The target is an HPr domain-containing protein from Eubacteriales.

Target sequence: MKTVTIKFGSVDNATSFVKAIEDFESHFDLIYGQYVVDAKSLLGVMTMDIRNKVDLRIMERENEMPTIMKAISPYIAA

Starting nanobody, numbered sequentially along the chain: QVQLQESGGGLVQPGGSLRLSCAASGFTFSKYNMYWVRQAPGEGREWVSVIQWESGNKYYADSVKGRFTIARDNVKNTLYLLMDSLKSDDTAVYYCAAGKLEPGKRYGNEHWGQGTQVTVSS

In silico complex, binder last:
Amino acid sequence: MKTVTIKFGSVDNATSFVKAIEDFESHFDLIYGQYVVDAKSLLGVMTMDIRNKVDLRIMERENEMPTIMKAISPYIAA
Amino acid sequence: QVQLQESGGGLVQPGGSLRLSCAASGFTFSKYNMYWVRQAPGEGREWVSVIQWESGNKYYADSVKGRFTIARDNVKNTLYLLMDSLKSDDTAVYYCAAGKLEPGKRYGNEHWGQGTQVTVSS
Repeated sequence: MKTVTIKFGSVDNATSFVKAIEDFESHFDLIYGQYVVDAKSLLGVMTMDIRNKVDLRIMERENEMPTIMKAISPYIAA
Repeated sequence: QVQLQESGGGLVQPGGSLRLSCAASGFTFSKYNMYWVRQAPGEGREWVSVIQWESGNKYYADSVKGRFTIARDNVKNTLYLLMDSLKSDDTAVYYCAAGKLEPGKRYGNEHWGQGTQVTVSS
């Protein structure tokens, strides 16, 4: 299990992020305060304040981590 | 019993305006994020807008930004979508949806309305 801080900043970026991860076998949770949101759910993602940083928790399956990290790299916050 | 009932759809000319309403019952409306989602013929569902329950923040898809306004009335348990400057590409069935974040639980229980048809044609 790996946790990465990300930021969407815009509706377009949130949409692109969901599309980038939706086909992985791995599970993805956004940790938003005391709430947990399925990162593959666009409605769930749009529940959050997308201008703020959020933690992405990755539960890797099928050895996808190298490919996942490449796919999410545009969204990683400093 | 949760119910979401959309209304206000119809036929309108390009450049026209409509106000959609979504009457809600059977849940604590003020504690739910409320969404508009649309589906054009032969297309998948396209997210249109959200109004967040706690912050009151509003977000829009780029295709409707500047033309559509989402609003809610927590006294009347009613969600609205004010649509201005309508284009033929806005023709779709418009659905109301409700979702709630619960502490310590994964988001996943959305409620959906039956939809209201909006047709933009000259």

All structures here, and all verdicts on whether a mutation strengthens, weakens or maintains binding, are computed rather than measured.

What does L101E, in the binder's CDR3, do to the starting design?

Result: Predicted binding is reduced, and the starting design remains the reference. The mutation replaces a hydrophobic side chain with a negatively charged one, but neither version can be placed reliably on the target, so contacts cannot explain the difference.

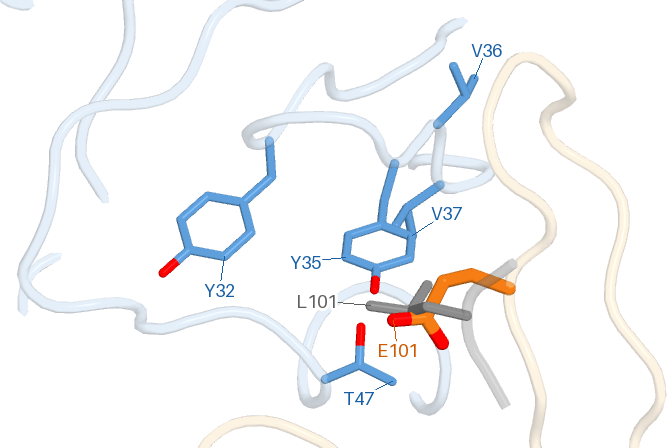
L101E, with the old side chain in gray, the new one in orange, and target residues Y32, Y35, V36, V37 and T47 in blue. The close-ups each come from a single predicted structure, whose polar contacts are dashed; the description keeps to bonds found in a majority of the models.

How does a candidate carrying E110V in CDR3 fare?

Result: It comes out far ahead in the prediction and becomes the reference. With glutamate, the model finds no convincing arrangement of the complex; with valine it does, and V110 rests against L43 on a target helix. A small nonpolar side chain probably suits this leucine better than a carboxylate, which is costly to remove from water.

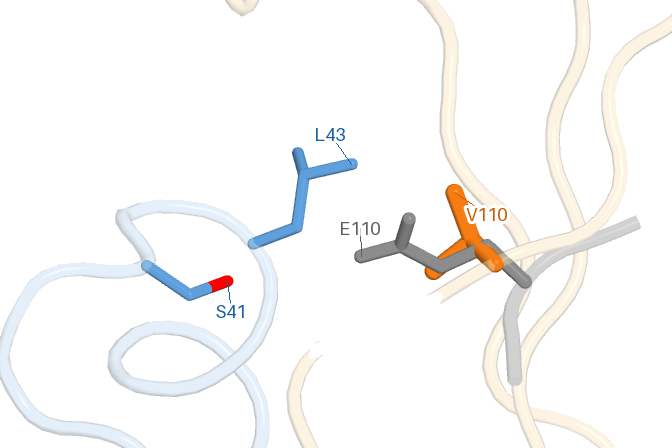
E110V beside target residues S41 and L43.

What happens when E102P puts a proline into CDR3?

Result: The predicted effect is strongly negative, so E102 stays. Either residue only grazes target Y35, but nearby contacts change. Binder R106 loses its hydrogen bond to the backbone of target F28, and binder Y107 its packing against target V37. Binder L101 moves from target Y32 to V37, while binder G104 gains a backbone hydrogen bond with target Q34. Proline restricts the backbone and may force the loop into a less suitable shape.

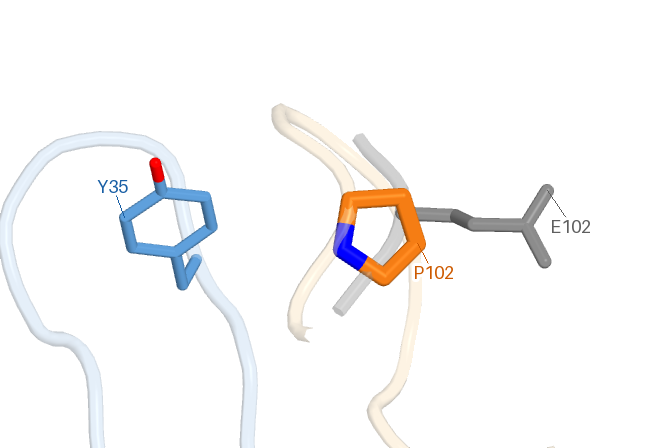
E102P with target residue Y35.

What is the effect of G108F, which gives a CDR3 glycine an aromatic side chain?

Result: Predicted binding is essentially unchanged, and the reference keeps G108. The glycine backbone hydrogen-bonds to target S41, whereas phenylalanine lies against target L43, G44 and T47. Binder L101 and G104 also gain contacts, but binder Q52 stops packing against target T47, and the hydrogen bonds from binder R106 to target F28 and binder Y107 to target V36 disappear. The gains and losses seem to cancel.

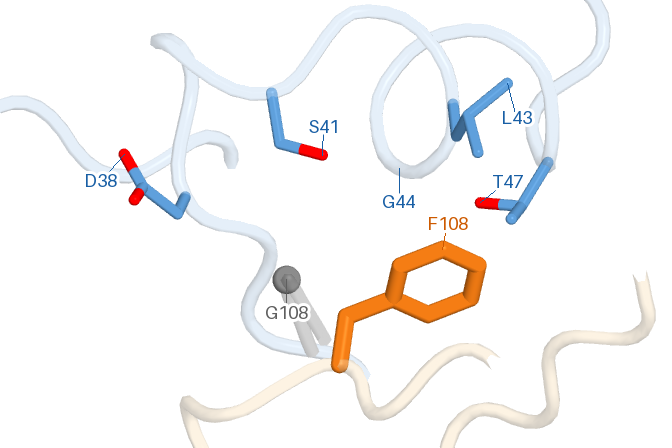
G108F among target residues D38, S41, L43, G44 and T47.

How does Y107H, an exchange of rings in CDR3, compare with the reference?

Result: It is expected to reduce affinity sharply and is not kept. Binder Y107 pairs its backbone with target strand residues V36 and D38 and packs against target V37, G44 and T47. With histidine, the binder has no reliable placement. The smaller, more polar ring may be unable to fill this space between strand and helix.

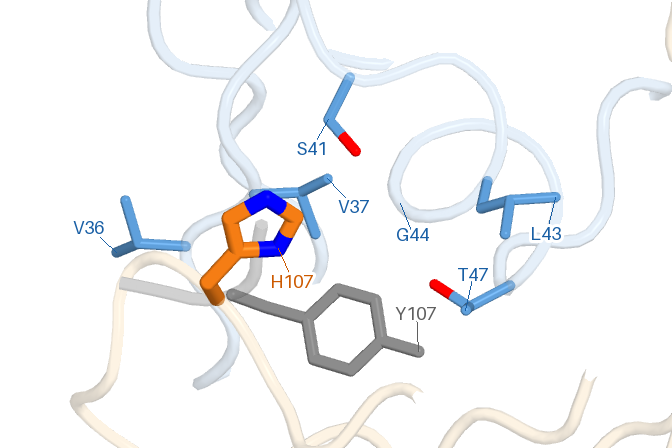
Y107H with target residues V36, V37, S41, L43, G44 and T47.

Does K105R, swapping one positive CDR3 residue for another, make a difference?

Result: Predicted binding is improved, and K105R joins E110V in the reference. Lysine and arginine both make only glancing contact with target V36, so the contacts leave this gain unexplained.

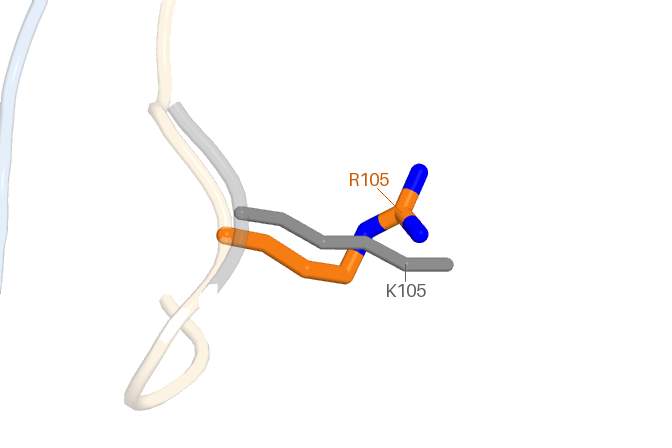
K105R, with no target residue near enough to be drawn.

What follows from L101V, a shorter hydrophobic residue in CDR3?

Result: This candidate falls far behind in the prediction, and L101 is retained. Valine keeps leucine's contact with target Y35 and adds one with target T47. However, binder R106 loses its hydrogen bond to the target F28 backbone, and binder Y107 its backbone pairing with target D38. Valine branches close to the main chain, which may disturb how the loop lies along the target strand.

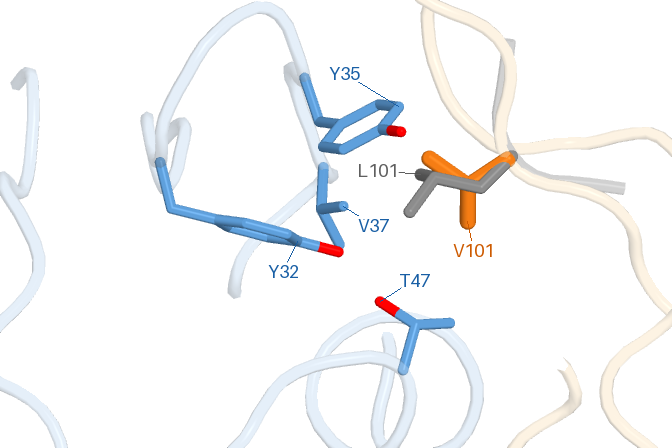
L101V near target residues Y32, Y35, V37 and T47.

What does Y107H do now that the reference includes K105R?

Result: Predicted binding is again greatly reduced, and tyrosine stays. Its backbone pairing with target V36 and D38 and its packing against target V37, G44 and T47 give way to an uncertain complex. Arginine at binder position 105 evidently does not compensate.

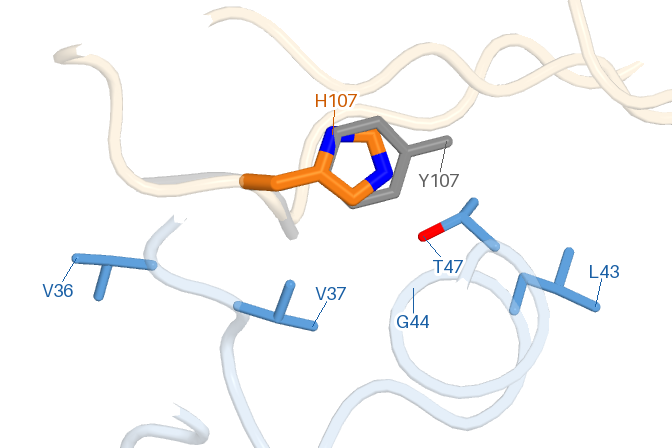
Y107H alongside target residues V36, V37, L43, G44 and T47.

How does the binder respond to N57I in CDR2?

Result: The mutation is expected to enhance affinity and is carried forward with E110V/K105R. Asparagine only brushes target D49 and R51, while isoleucine packs against D49 in a target loop. Nearby, binder Y59 gains a hydrogen bond to the backbone of target I50. Isoleucine cannot pair with aspartate's charge, so the benefit more likely comes from a closer fit of CDR2 against this loop.

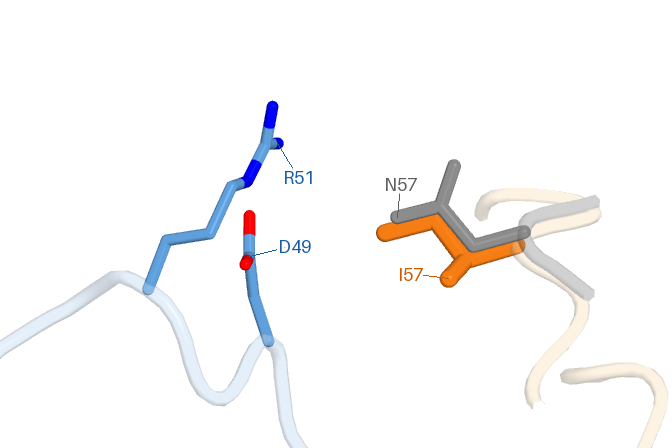
N57I with target residues D49 and R51.

What about Y107N, which puts a small amide in place of the CDR3 tyrosine?

Result: The predicted effect is large and negative, and the reference stands. Asparagine touches target D38 and hydrogen-bonds to its backbone, but lacks tyrosine's strand pairing and its packing against target V37, G44 and T47. Binder V50, I57 and V110 also lose their respective contacts with target M46, D49 and L43. Such widespread losses suggest that a large ring here helps seat the whole binder.

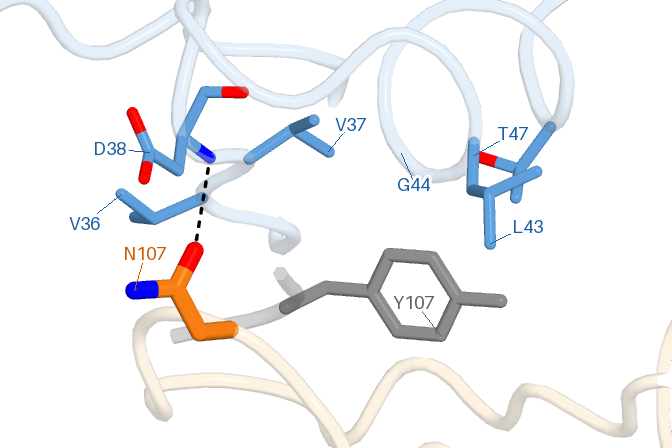
Y107N among target residues V36, V37, D38, L43, G44 and T47.

What happens if R105K returns this CDR3 position to lysine?

Result: The candidate is about level with the reference in the prediction, and R105 stays. Both residues again merely skim target V36. The earlier advantage of arginine is not evident with I57 in the binder, so it may depend on context or reflect uncertainty in the calculation.

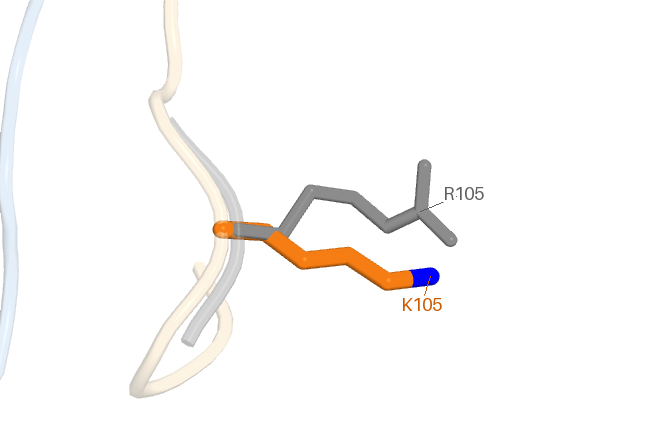
R105K, with no target residue within drawing distance.

How does Y59W, a larger aromatic residue in CDR2, perform?

Result: Predicted binding drops steeply, and the mutation is discarded. Binder Y59 nestles against target V11, M46 and I50 and hydrogen-bonds to the I50 backbone. Tryptophan keeps the packing with V11 and I50 but loses M46 and the hydrogen bond, and binder I57 no longer packs against target D49. The bulkier ring, lacking a hydroxyl, apparently cannot reproduce tyrosine's fit.

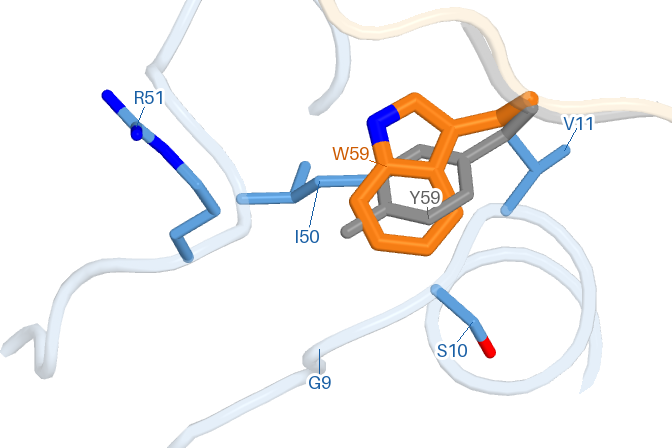
Y59W, with the old binder laid onto the new pose, near target residues G9, S10, V11, I50 and R51.

What does Y59I, an aliphatic residue at the same position, do?

Result: It too comes out far behind in the prediction, so Y59 remains. Isoleucine scarcely reaches target V11 and M46 and makes no hydrogen bond to target I50. Binder V50, Q52 and I57 lose their packing against target M46, T47 and D49, although binder G104 gains a backbone bond with target Q34. Together with Y59W, this suggests that hydrophobicity alone is insufficient and that tyrosine's shape and hydroxyl suit the site.

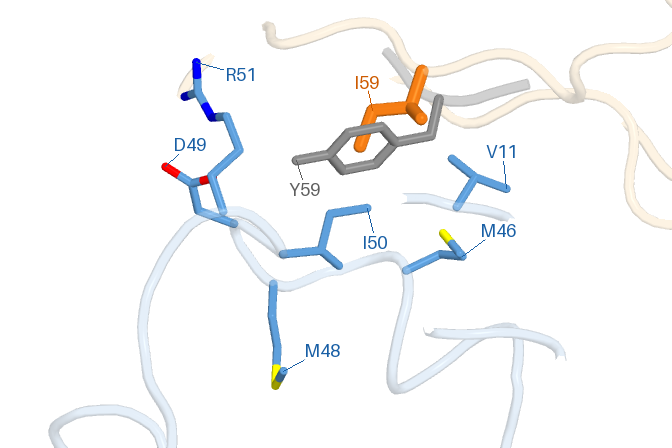
Y59I with target residues V11, M46, M48, D49, I50 and R51.

What is the outcome of Q52L, which makes a polar CDR2 position nonpolar?

Result: A large reduction in affinity is expected, and Q52 is kept. Glutamine hydrogen-bonds to the target backbone at M46, T47 and M48, where a helix runs into a loop. Leucine preserves the packing against T47, but its side chain cannot form those bonds. Binder V50 also loses contact with target M46, while binder G104 gains a backbone bond with target Q34. Leucine probably covers polar backbone groups without offering them a partner.

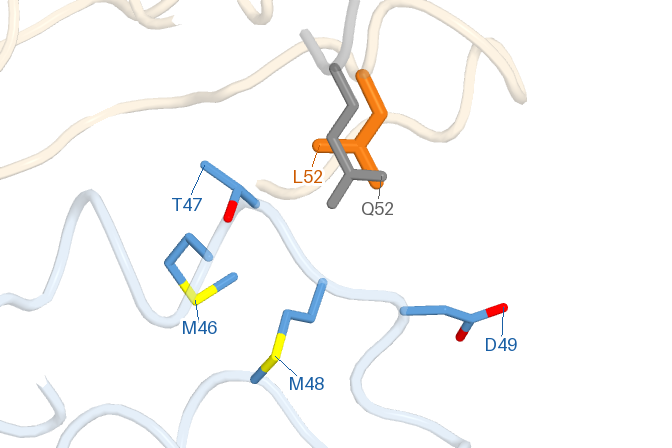
Q52L beside target residues M46, T47, M48 and D49.

How does Y107F, which removes only the hydroxyl from this CDR3 residue, turn out?

Result: Predicted binding is reduced, though less severely than with histidine or asparagine, and Y107 stays. Phenylalanine retains the packing against target V37, G44 and T47, adds L43, and keeps the backbone pairing with V36 but not D38. Binder G104 gains a backbone bond with target Q34. Meanwhile binder R106 loses its salt bridge and packing with target D38 and its hydrogen bond to target F28, and ends up near the similarly charged target R57. The ring seems to do much of tyrosine's work, while the hydroxyl may help position the loop indirectly.

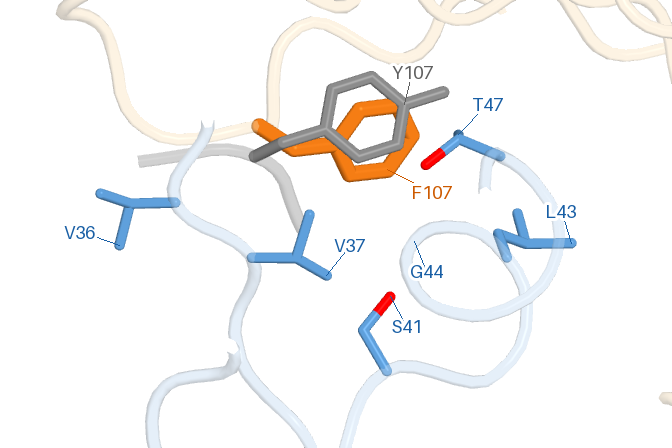
Y107F with target residues V36, V37, S41, L43, G44 and T47.

What does E102P do in a reference that now carries N57I/K105R/E110V?

Result: Once more the predicted effect is strongly negative, and the mutation is dropped. Contact with target Y35 is marginal before and after, but binder R106 loses its hydrogen bond to target F28 along with its salt bridge and packing at target D38. Both proline candidates disturb R106, which points to an effect on loop shape.

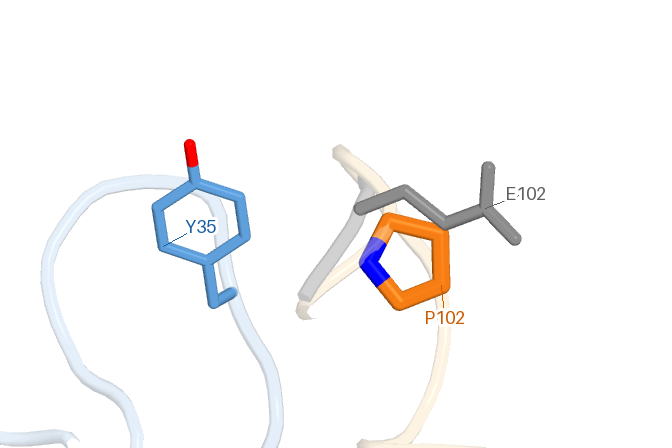
E102P next to target residue Y35.

What comes of P103S, which takes a proline out of CDR3?

Result: Predicted binding is about the same, and the reference keeps P103. Proline lies against target Q34 and Y35, and serine against Q34 alone. Neither the rigid ring nor its contact with Y35 appears essential here.

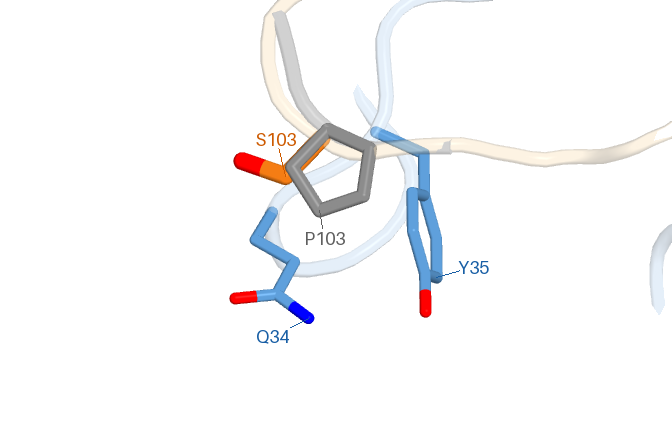
P103S with target residues Q34 and Y35.

The best design overall carries N57I/K105R/E110V and comes out far ahead of the start in the prediction, with a confidently modelled interface.

Final sequence: QVQLQESGGGLVQPGGSLRLSCAASGFTFSKYNMYWVRQAPGEGREWVSVIQWESGIKYYADSVKGRFTIARDNVKNTLYLLMDSLKSDDTAVYYCAAGKLEPGRRYGNVHWGQGTQVTVSS

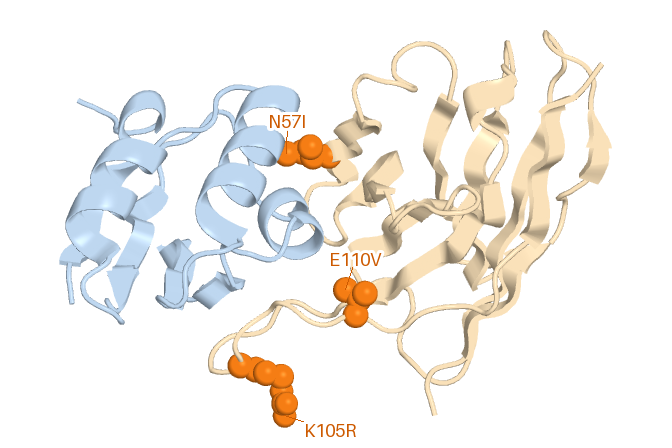
The whole final complex, with the target in pale blue, the binder in pale orange and the side chains that differ from the start as orange spheres.

Against this target, the predictions favor a binder that covers the helical patch around target L43 and M46 with nonpolar side chains. Valine in place of glutamate at binder position 110 gives the largest predicted gain. In the final model it shares target L43 with binder Y35, W47 and W112, while binder V50 meets target M46, although those supporting positions are untested by mutation.

In CDR3, the predictions favor tyrosine at 107, pairing its backbone with the target strand at V36 and D38 and packing between strand and helix. Beside it, binder R106 forms salt bridges with target D29 and D38. Leucine is preferred to valine or glutamate at binder position 101, and proline at 102 is best avoided. Serine at 103 and phenylalanine at 108 are tolerated, and the preference for arginine over lysine at 105 is uncertain.

In CDR2, the predictions favor glutamine at 52 and tyrosine at 59, which both hydrogen-bond to the target backbone, and isoleucine at 57 for packing against the target loop. They disfavor giving up those hydrogen bonds for hydrophobic contact alone, and extra packing in CDR3 brings no predicted benefit when the loop's pairing with the target strand is weakened.